Client: The target is large ribosomal subunit protein uL29 from Planctomycetota: MKASEIREMNPDELDDELENLQRKFFDIRTQAVTEKLEDPTQLTKVKRDIARLKTILRERQLARQKAEKKDQNEHE

My starting antibody Fv is: VH: QVQLQQSGDDLVKPGASVKLSCKASGYTFTDYKMDWIKQRPGQGLEWIGRINPRRGTTYYNEIFKGKATLTVDISSSTAYIQLSSLSSEDSAVYFCARKLYFLTPMDYWGQGTSVTVSS VL: DIQMTQSPASLSASVGETVTITCRTSGDILSSLAWYQQKQGKSPQLLVYNTDILADGVPSRFSGSGSVTQYTLKISSLQPEDFGNYYCQHYSARSSTFGGGTKVEIK

Computed backbone of the complex, before any changes:
């Protein structure tokens, strides 16, 4: 999944995608334990996607905190 | 300044219902989820559920299904929890706390509302 | 659902000591774990999130670490204001789960 696609998502779409990736992670991990490794890089790829999303979530959270501090100062 | 102002403490009778409020200010109410947390005296934190104000969607801890109902009033930026069929086990402090996304922490908490159920 | 086991339930320490609190999970939570501090009669306050990221304004004597199913909060050089209760929390799309808590008391 590309960063540009993630940037186009609104907050609800991001949460939906995170839920989908968590489910995918569980499914792939269960398959790897119960079956022969068909593509050992699948688990790593899903973990990277989750990590990329978490990085973007943190950036958005920090940007909102900065905006909230600015609004607070303006109400003084 | 971000603030979650919860309603005043309540003394209620067994079998009754109570509705607690959490009024948000200092941010865009519909951008954040609102979680509710229970804490019995001298005990730990127990997650009750979450509501997404923009979508109206709710998630509940299974043990609180049928006990707690989460709602919002977007026009007043207020989240509500209704507790039904009250018993002594419902005597606790109830907190509201906001979070931006599912996989983010609760960054602001209300002051808590104490509910006491007495016979 | 993920089970959270926090240990110890209580500890006693002197000012200046280093203490460690552990949170174990029943499954891989992908480092989606926070630590909160709660002083008596107050709301919880966020200390650490995503395992090792300090919340804004939290002193650097607090640090988090861990992975997969075991996570640790470390308080170096304990200060008088650090006594109180500490909770770990796992957050996911469908639920949040708190550990049982750790009471940190003055020795």
């Amino acid at each position: 999944m590309k960063a540009s696609e993630i940037r186009e998502m609104n907050p609800d779409e991001l949460d939906d995608e995170l839920e989908n990736l968590q489910r995918k992670f569980f499914d792939i991990r269960t398959q790897a334990v119960t079956e022969k490794l068909e593509d050992p890089t699948q688990l790593t790829k899903v973990k990277r996607d989750i990590a990329r999303l978490k990085t973007i979530l943190r950036e958005r959270q920090l940007a909102r905190q900065k905006a909230e501090k600015k609004d607070q100062n303006e109400h003084e | 300044q971000v603030q979650l102002q919860q309603s005043g403490d309540d003394l209620v009778k067994p079998g009754a219902s109570v509705k607690l409020s959490c009024k948000a200010s200092g941010y865009t109410f519909t951008d954040y989820k609102m979680d509710w947390i229970k804490q019995r005296p001298g005990q730990g934190l127990e997650w009750i559920g979450r509501i997404n104000p923009r979508r109206g969607t709710t998630y509940y801890n299974e043990i609180f299904k049928g006990k707690a109902t989460l709602t919002v009033d977007i026009s007043s930026s207020t989240a509500y929890i209704q507790l039904s069929s009250l018993s002594s086990e419902d005597s606790a402090v109830y907190f509201c706390a906001r979070k931006l996304y599912f996989l983010t922490p609760m960054d602001y908490w209300g002051q808590g509302t104490s509910v006491t159920v007495s016979s | 659902d993920i089970q959270m086991t926090q240990s110890p339930a209580s500890l006693s320490a002197s000012v200046g000591e280093t203490v460690t609190i552990t949170c174990r999970t029943s499954g891989d939570i992908l480092s989606s774990l926070a630590w909160y501090q709660q002083k008596q009669g107050k709301s919880p306050q966020l200390l650490v999130y995503n395992t090792d990221i300090l919340a804004d304004g939290v002193p650097s004597r607090f640090s988090g670490s861990g992975s997969v199913t075991q996570y640790t909060l470390k308080i170096s050089s304990l200060q008088p204001e650090d006594f109180g209760n500490y909770y770990c929390q796992h957050y996911s799309a469908r639920s949040s789960t708190f550990g049982g808590g750790t009471k940190v008391e003055i020795k």

How does it sit?

Consultant: All structures and outcomes here are computed, not measured. Numbering runs sequentially along each chain; H: and L: mark heavy and light residues, and target residues have no prefix.

The Fv lies across the target's helices. CDR-H3 rests on a partly hydrophobic patch including P11, L18 and L57. Basic heavy-chain residues pair with D12, D15, D16 and E68, while the light chain reaches E19, Q22, F25 and R29.

Client: Does L:A93F make a better or worse binder?

Consultant: Neither; it is predicted to stay comparable. In CDR-L3, alanine touches E19 and hydrogen-bonds to Q22 through its backbone. Phenylalanine only lies against Q22, apparently an even trade. The start remains the reference, our best so far.

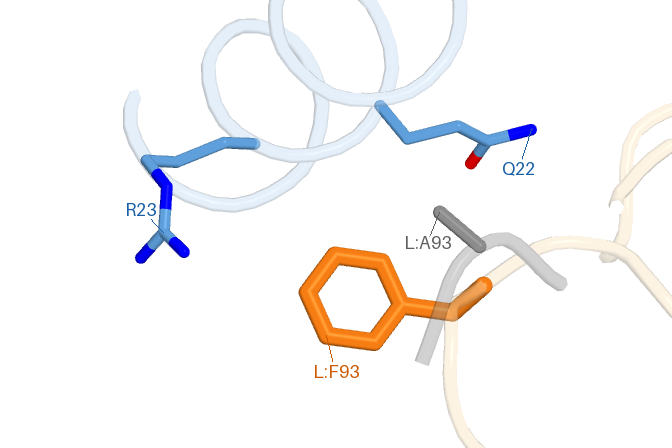
L:A93F near target Q22 and R23, with the old side chain gray, the new one orange and target residues blue. These views use one predicted model apiece and draw its polar contacts as dashes; the text follows the consensus of the predictions, so the two can differ.

Client: Does it attach better after H:L103V?

Consultant: No, about as before in the prediction. The shorter CDR-H3 side chain keeps L18 and gives up Q22, suggesting that extra reach is dispensable.

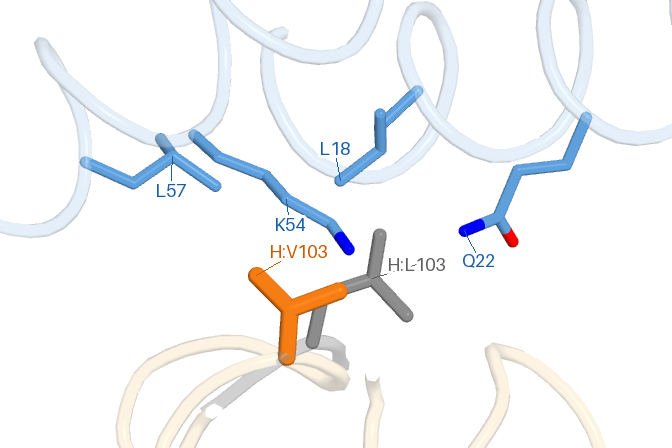
H:L103V with target L18, Q22, K54 and L57.

Client: Is the L:S92H variant worse than the reference?

Consultant: Yes, it is predicted to be worse. This CDR-L3 serine only grazes Q22. With histidine, no reliable pose emerges, so contacts cannot tell us why.

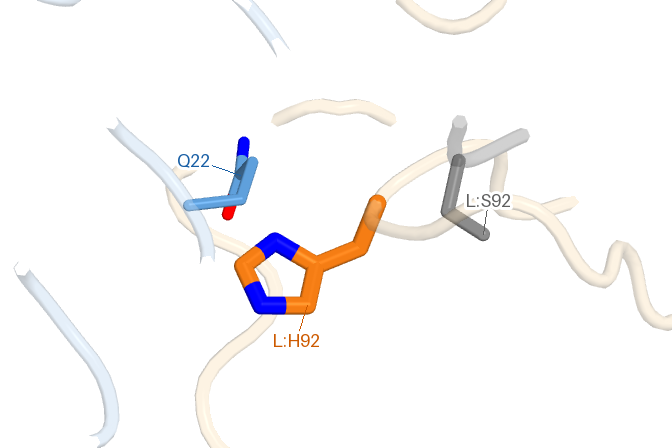
L:S92H beside target Q22.

Client: Should we expect improvement from L:S92L?

Consultant: Yes, improvement is expected, and it becomes the reference. Leucine settles against F25, while L:D28 switches its salt bridge from R29 to K47. A nonpolar side chain probably suits that aromatic surface better than serine or histidine.

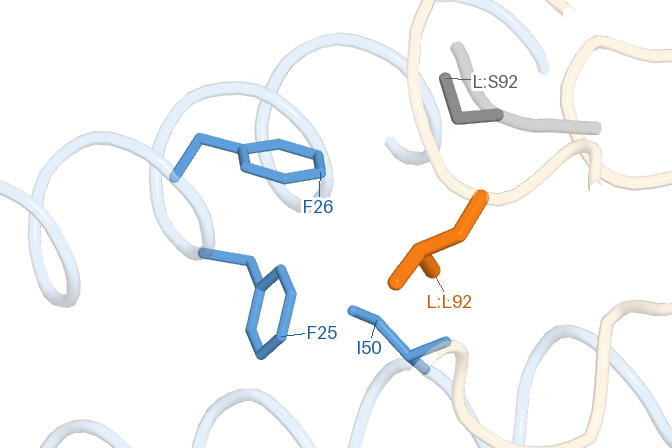
L:S92L with target F25, F26 and I50.

Client: Where does H:P105H + L:D28M stand?

Consultant: Behind the reference, by prediction. The CDR-H3 proline brushes Q61, whereas histidine finds no stable partner. In CDR-L1, methionine exchanges the K47 salt bridge for contact with F25. Losing either the charge or proline's rigidity could be responsible.

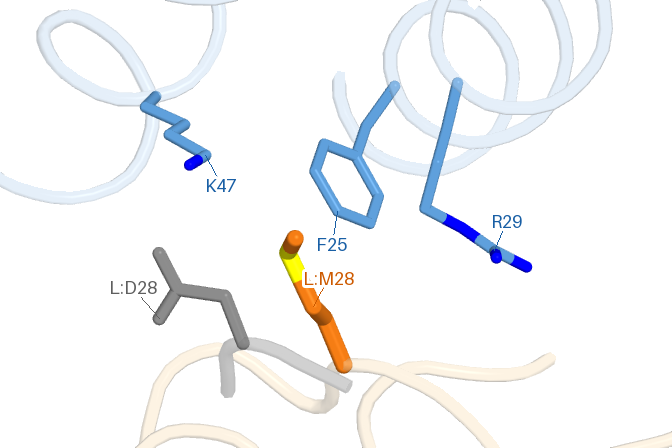
L:D28M with target F25, R29 and K47.

Client: What does H:D107Q do to binding strength?

Consultant: Predicted strength decreases. Aspartate barely reaches Q61 and Q65, and glutamine makes no lasting contact. Yet the pose shifts, and H:Y101 loses L14 and D15. The aspartate may support CDR-H3's shape from its base.

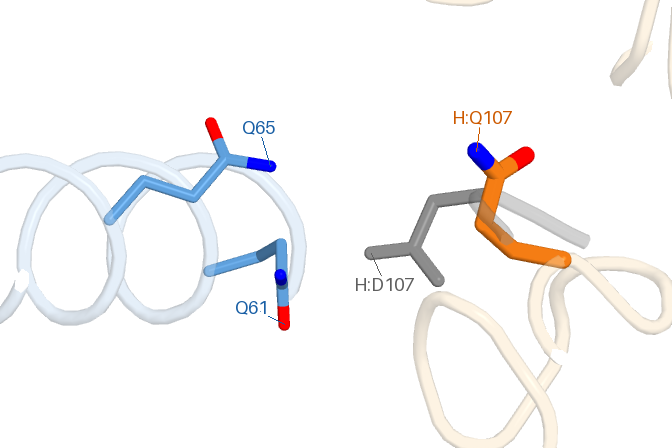
H:D107Q near target Q61 and Q65.

Client: Is H:R55Y + H:P105Y better or worse?

Consultant: Far worse, as modelled. The CDR-H2 arginine lies against D12 and pairs with D16, while the proline skims Q61. With both tyrosines, the pose is uncertain. Removing a positive charge from that acidic patch is a plausible cause, but so is replacing proline.

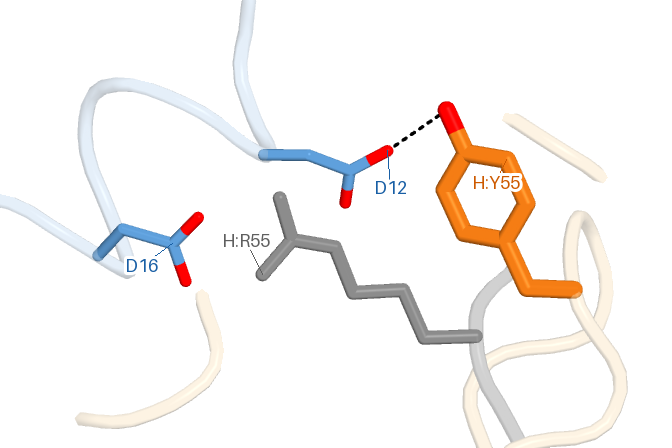
H:R55Y beside target D12 and D16.

Client: Does H:Y59W help it attach?

Consultant: No, predicted attachment is about the same. The CDR-H2 tyrosine hydrogen-bonds to E19, which tryptophan hardly touches, so that bond seems expendable.

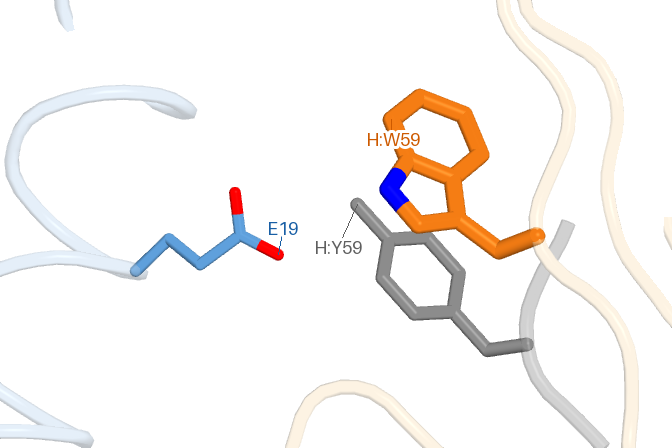
H:Y59W beside target E19.

Client: Is L:A93F worse than the reference now that L:S92L is present?

Consultant: No, it is predicted to be better, and we keep it. In this background alanine already touches F26, and phenylalanine spreads across Q22, R23 and F26. L:D28 also regains R29. The neighboring leucine probably positions the loop so that the ring can reach more surface.

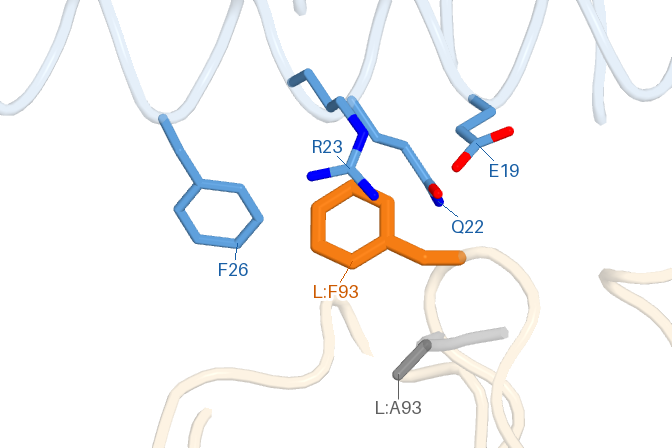
L:A93F with target E19, Q22, R23 and F26.

Client: Should H:Y27H improve it?

Consultant: No, expect no meaningful change. Both rings sit in CDR-H1 at the interface's edge, scarcely touching E68.

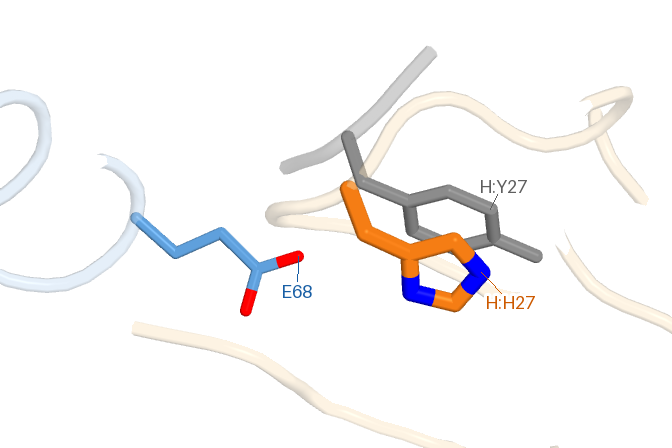
H:Y27H near target E68.

Client: Where does H:R98K + L:F93L stand?

Consultant: It is predicted to fall behind. Leucine retains phenylalanine's partners, Q22, R23 and F26, but lysine at the base of CDR-H3 loses arginine's salt bridge to E68. That points toward the lysine, though neither mutation is isolated.

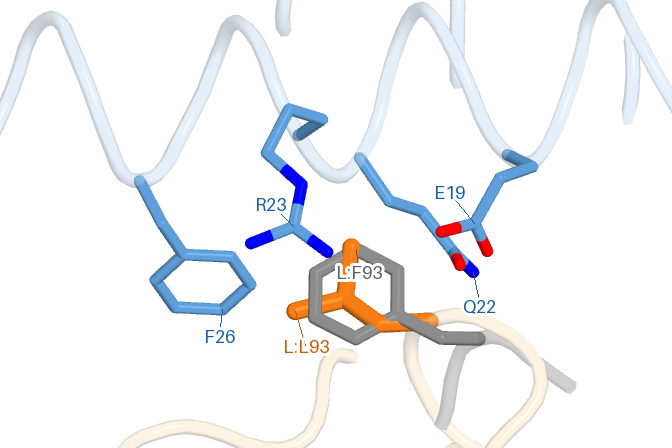
L:F93L with target E19, Q22, R23 and F26.

Client: How does H:F102L affect binding strength?

Consultant: Computed strength is essentially unaffected. Both CDR-H3 residues rest on D15 and hydrogen-bond to it through the backbone, which needs no aromatic ring.

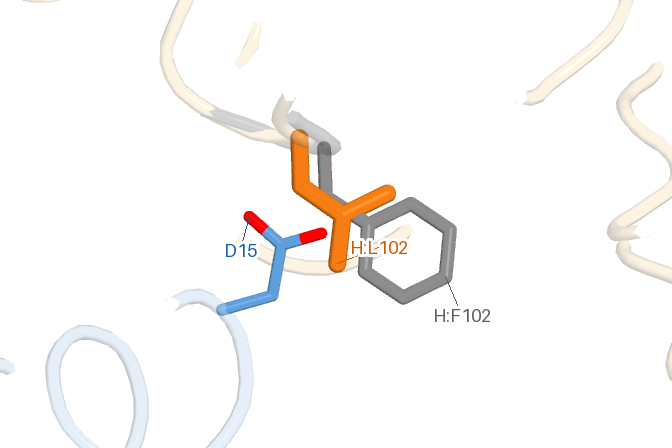
H:F102L beside target D15.

Client: Does H:Y32K make it better or worse?

Consultant: Far worse, the prediction says. This CDR-H1 tyrosine hydrogen-bonds to E68. Lysine loses that bond and places a positive charge near R64, while neighboring H:D31 loses its R64 salt bridge. Repulsion likely adds to the damage.

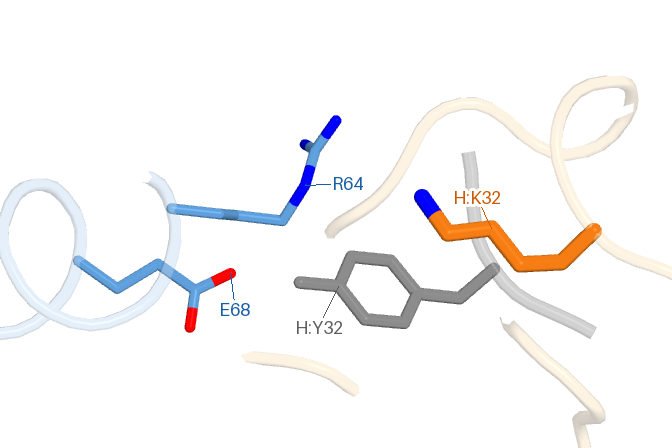
H:Y32K with target R64 and E68.

Client: Does it attach better after H:F102L + H:L103T?

Consultant: Yes, it is predicted to, and both mutations enter the reference. H:L102 keeps the D15 contacts, and threonine keeps L18 while releasing Q22. Nearby, H:Y101 gains R60 and H:T104 hydrogen-bonds to Q61. Since H:F102L alone is neutral, threonine probably matters, perhaps only in combination. Similarly sized valine brings no gain in the starting design, so shortening alone may not explain it.

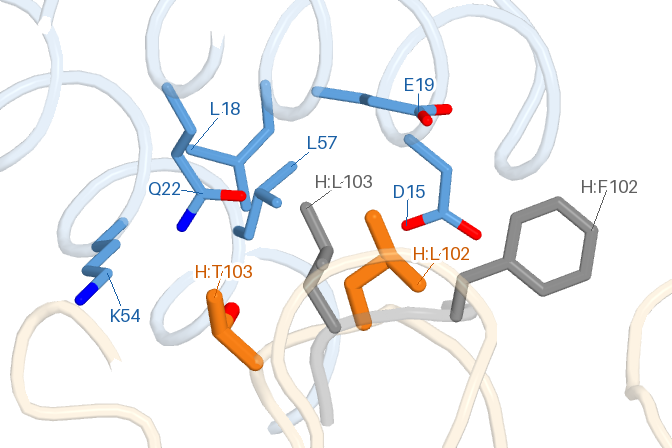
H:F102L + H:L103T with target D15, L18, E19, Q22, K54 and L57.

Client: Is the H:R54F + H:M106L variant worse than the reference?

Consultant: No, it is predicted to be better, and both are kept. The CDR-H2 arginine contacts N10 and forms a salt bridge with D12; phenylalanine merely grazes D12. Neither residue at H:106 holds the target steadily. Elsewhere, H:L102 gains E19 and L:Y49 bonds to Q61, but H:Y101 loses contacts. These changes do not clearly explain the gain or single out either mutation.

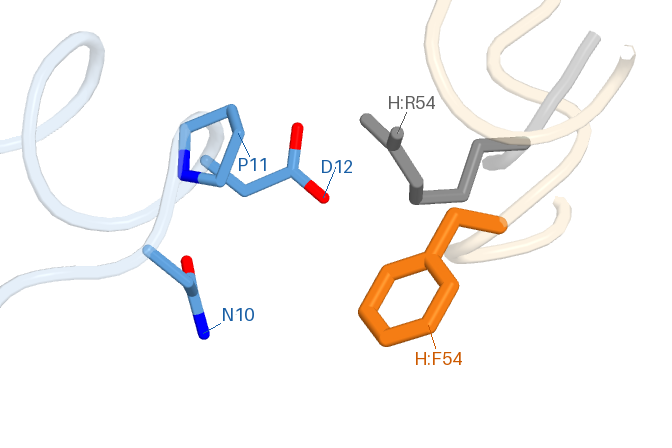
H:R54F near target N10, P11 and D12.

Client: Which design is best overall?

Consultant: That last variant, which has a confidently modelled interface and is predicted to bind far better than the start. It carries L:S92L + L:A93F + H:F102L + H:L103T + H:R54F + H:M106L.

Its sequence is: VH: QVQLQQSGDDLVKPGASVKLSCKASGYTFTDYKMDWIKQRPGQGLEWIGRINPFRGTTYYNEIFKGKATLTVDISSSTAYIQLSSLSSEDSAVYFCARKLYLTTPLDYWGQGTSVTVSS VL: DIQMTQSPASLSASVGETVTITCRTSGDILSSLAWYQQKQGKSPQLLVYNTDILADGVPSRFSGSGSVTQYTLKISSLQPEDFGNYYCQHYLFRSSTFGGGTKVEIK

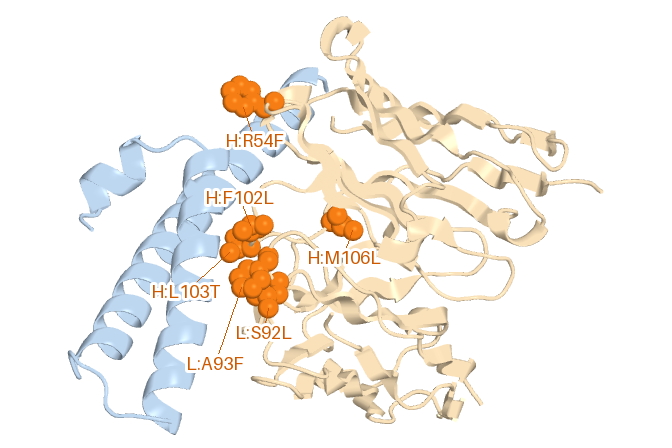
The final complex, with the target pale blue, the binder pale orange and side chains that differ from the start as orange spheres.

Client: So what does this target want?

Consultant: The predictions favor hydrophobic side chains around F25 and F26: leucine at L:92 together with phenylalanine at L:93, with acidic L:D28 facing R29. Centrally, H:L100 and H:Y101 cover the stretch from L57 to R64, H:102 accepts leucine or phenylalanine while its backbone holds D15, and small, polar threonine suits H:103 alongside H:L102.

They also favor matched charges: H:K33 and H:R55 against D12, D15 and D16, H:D31 against R64, and H:R98 with H:Y32 against E68. Not every salt bridge is needed, as H:R54F suggests.

Avoid lysine at H:32, histidine at L:92 and glutamine at H:107. Be cautious about replacing H:R55, H:R98, H:P105 or L:D28, although the evidence there comes only from paired mutations.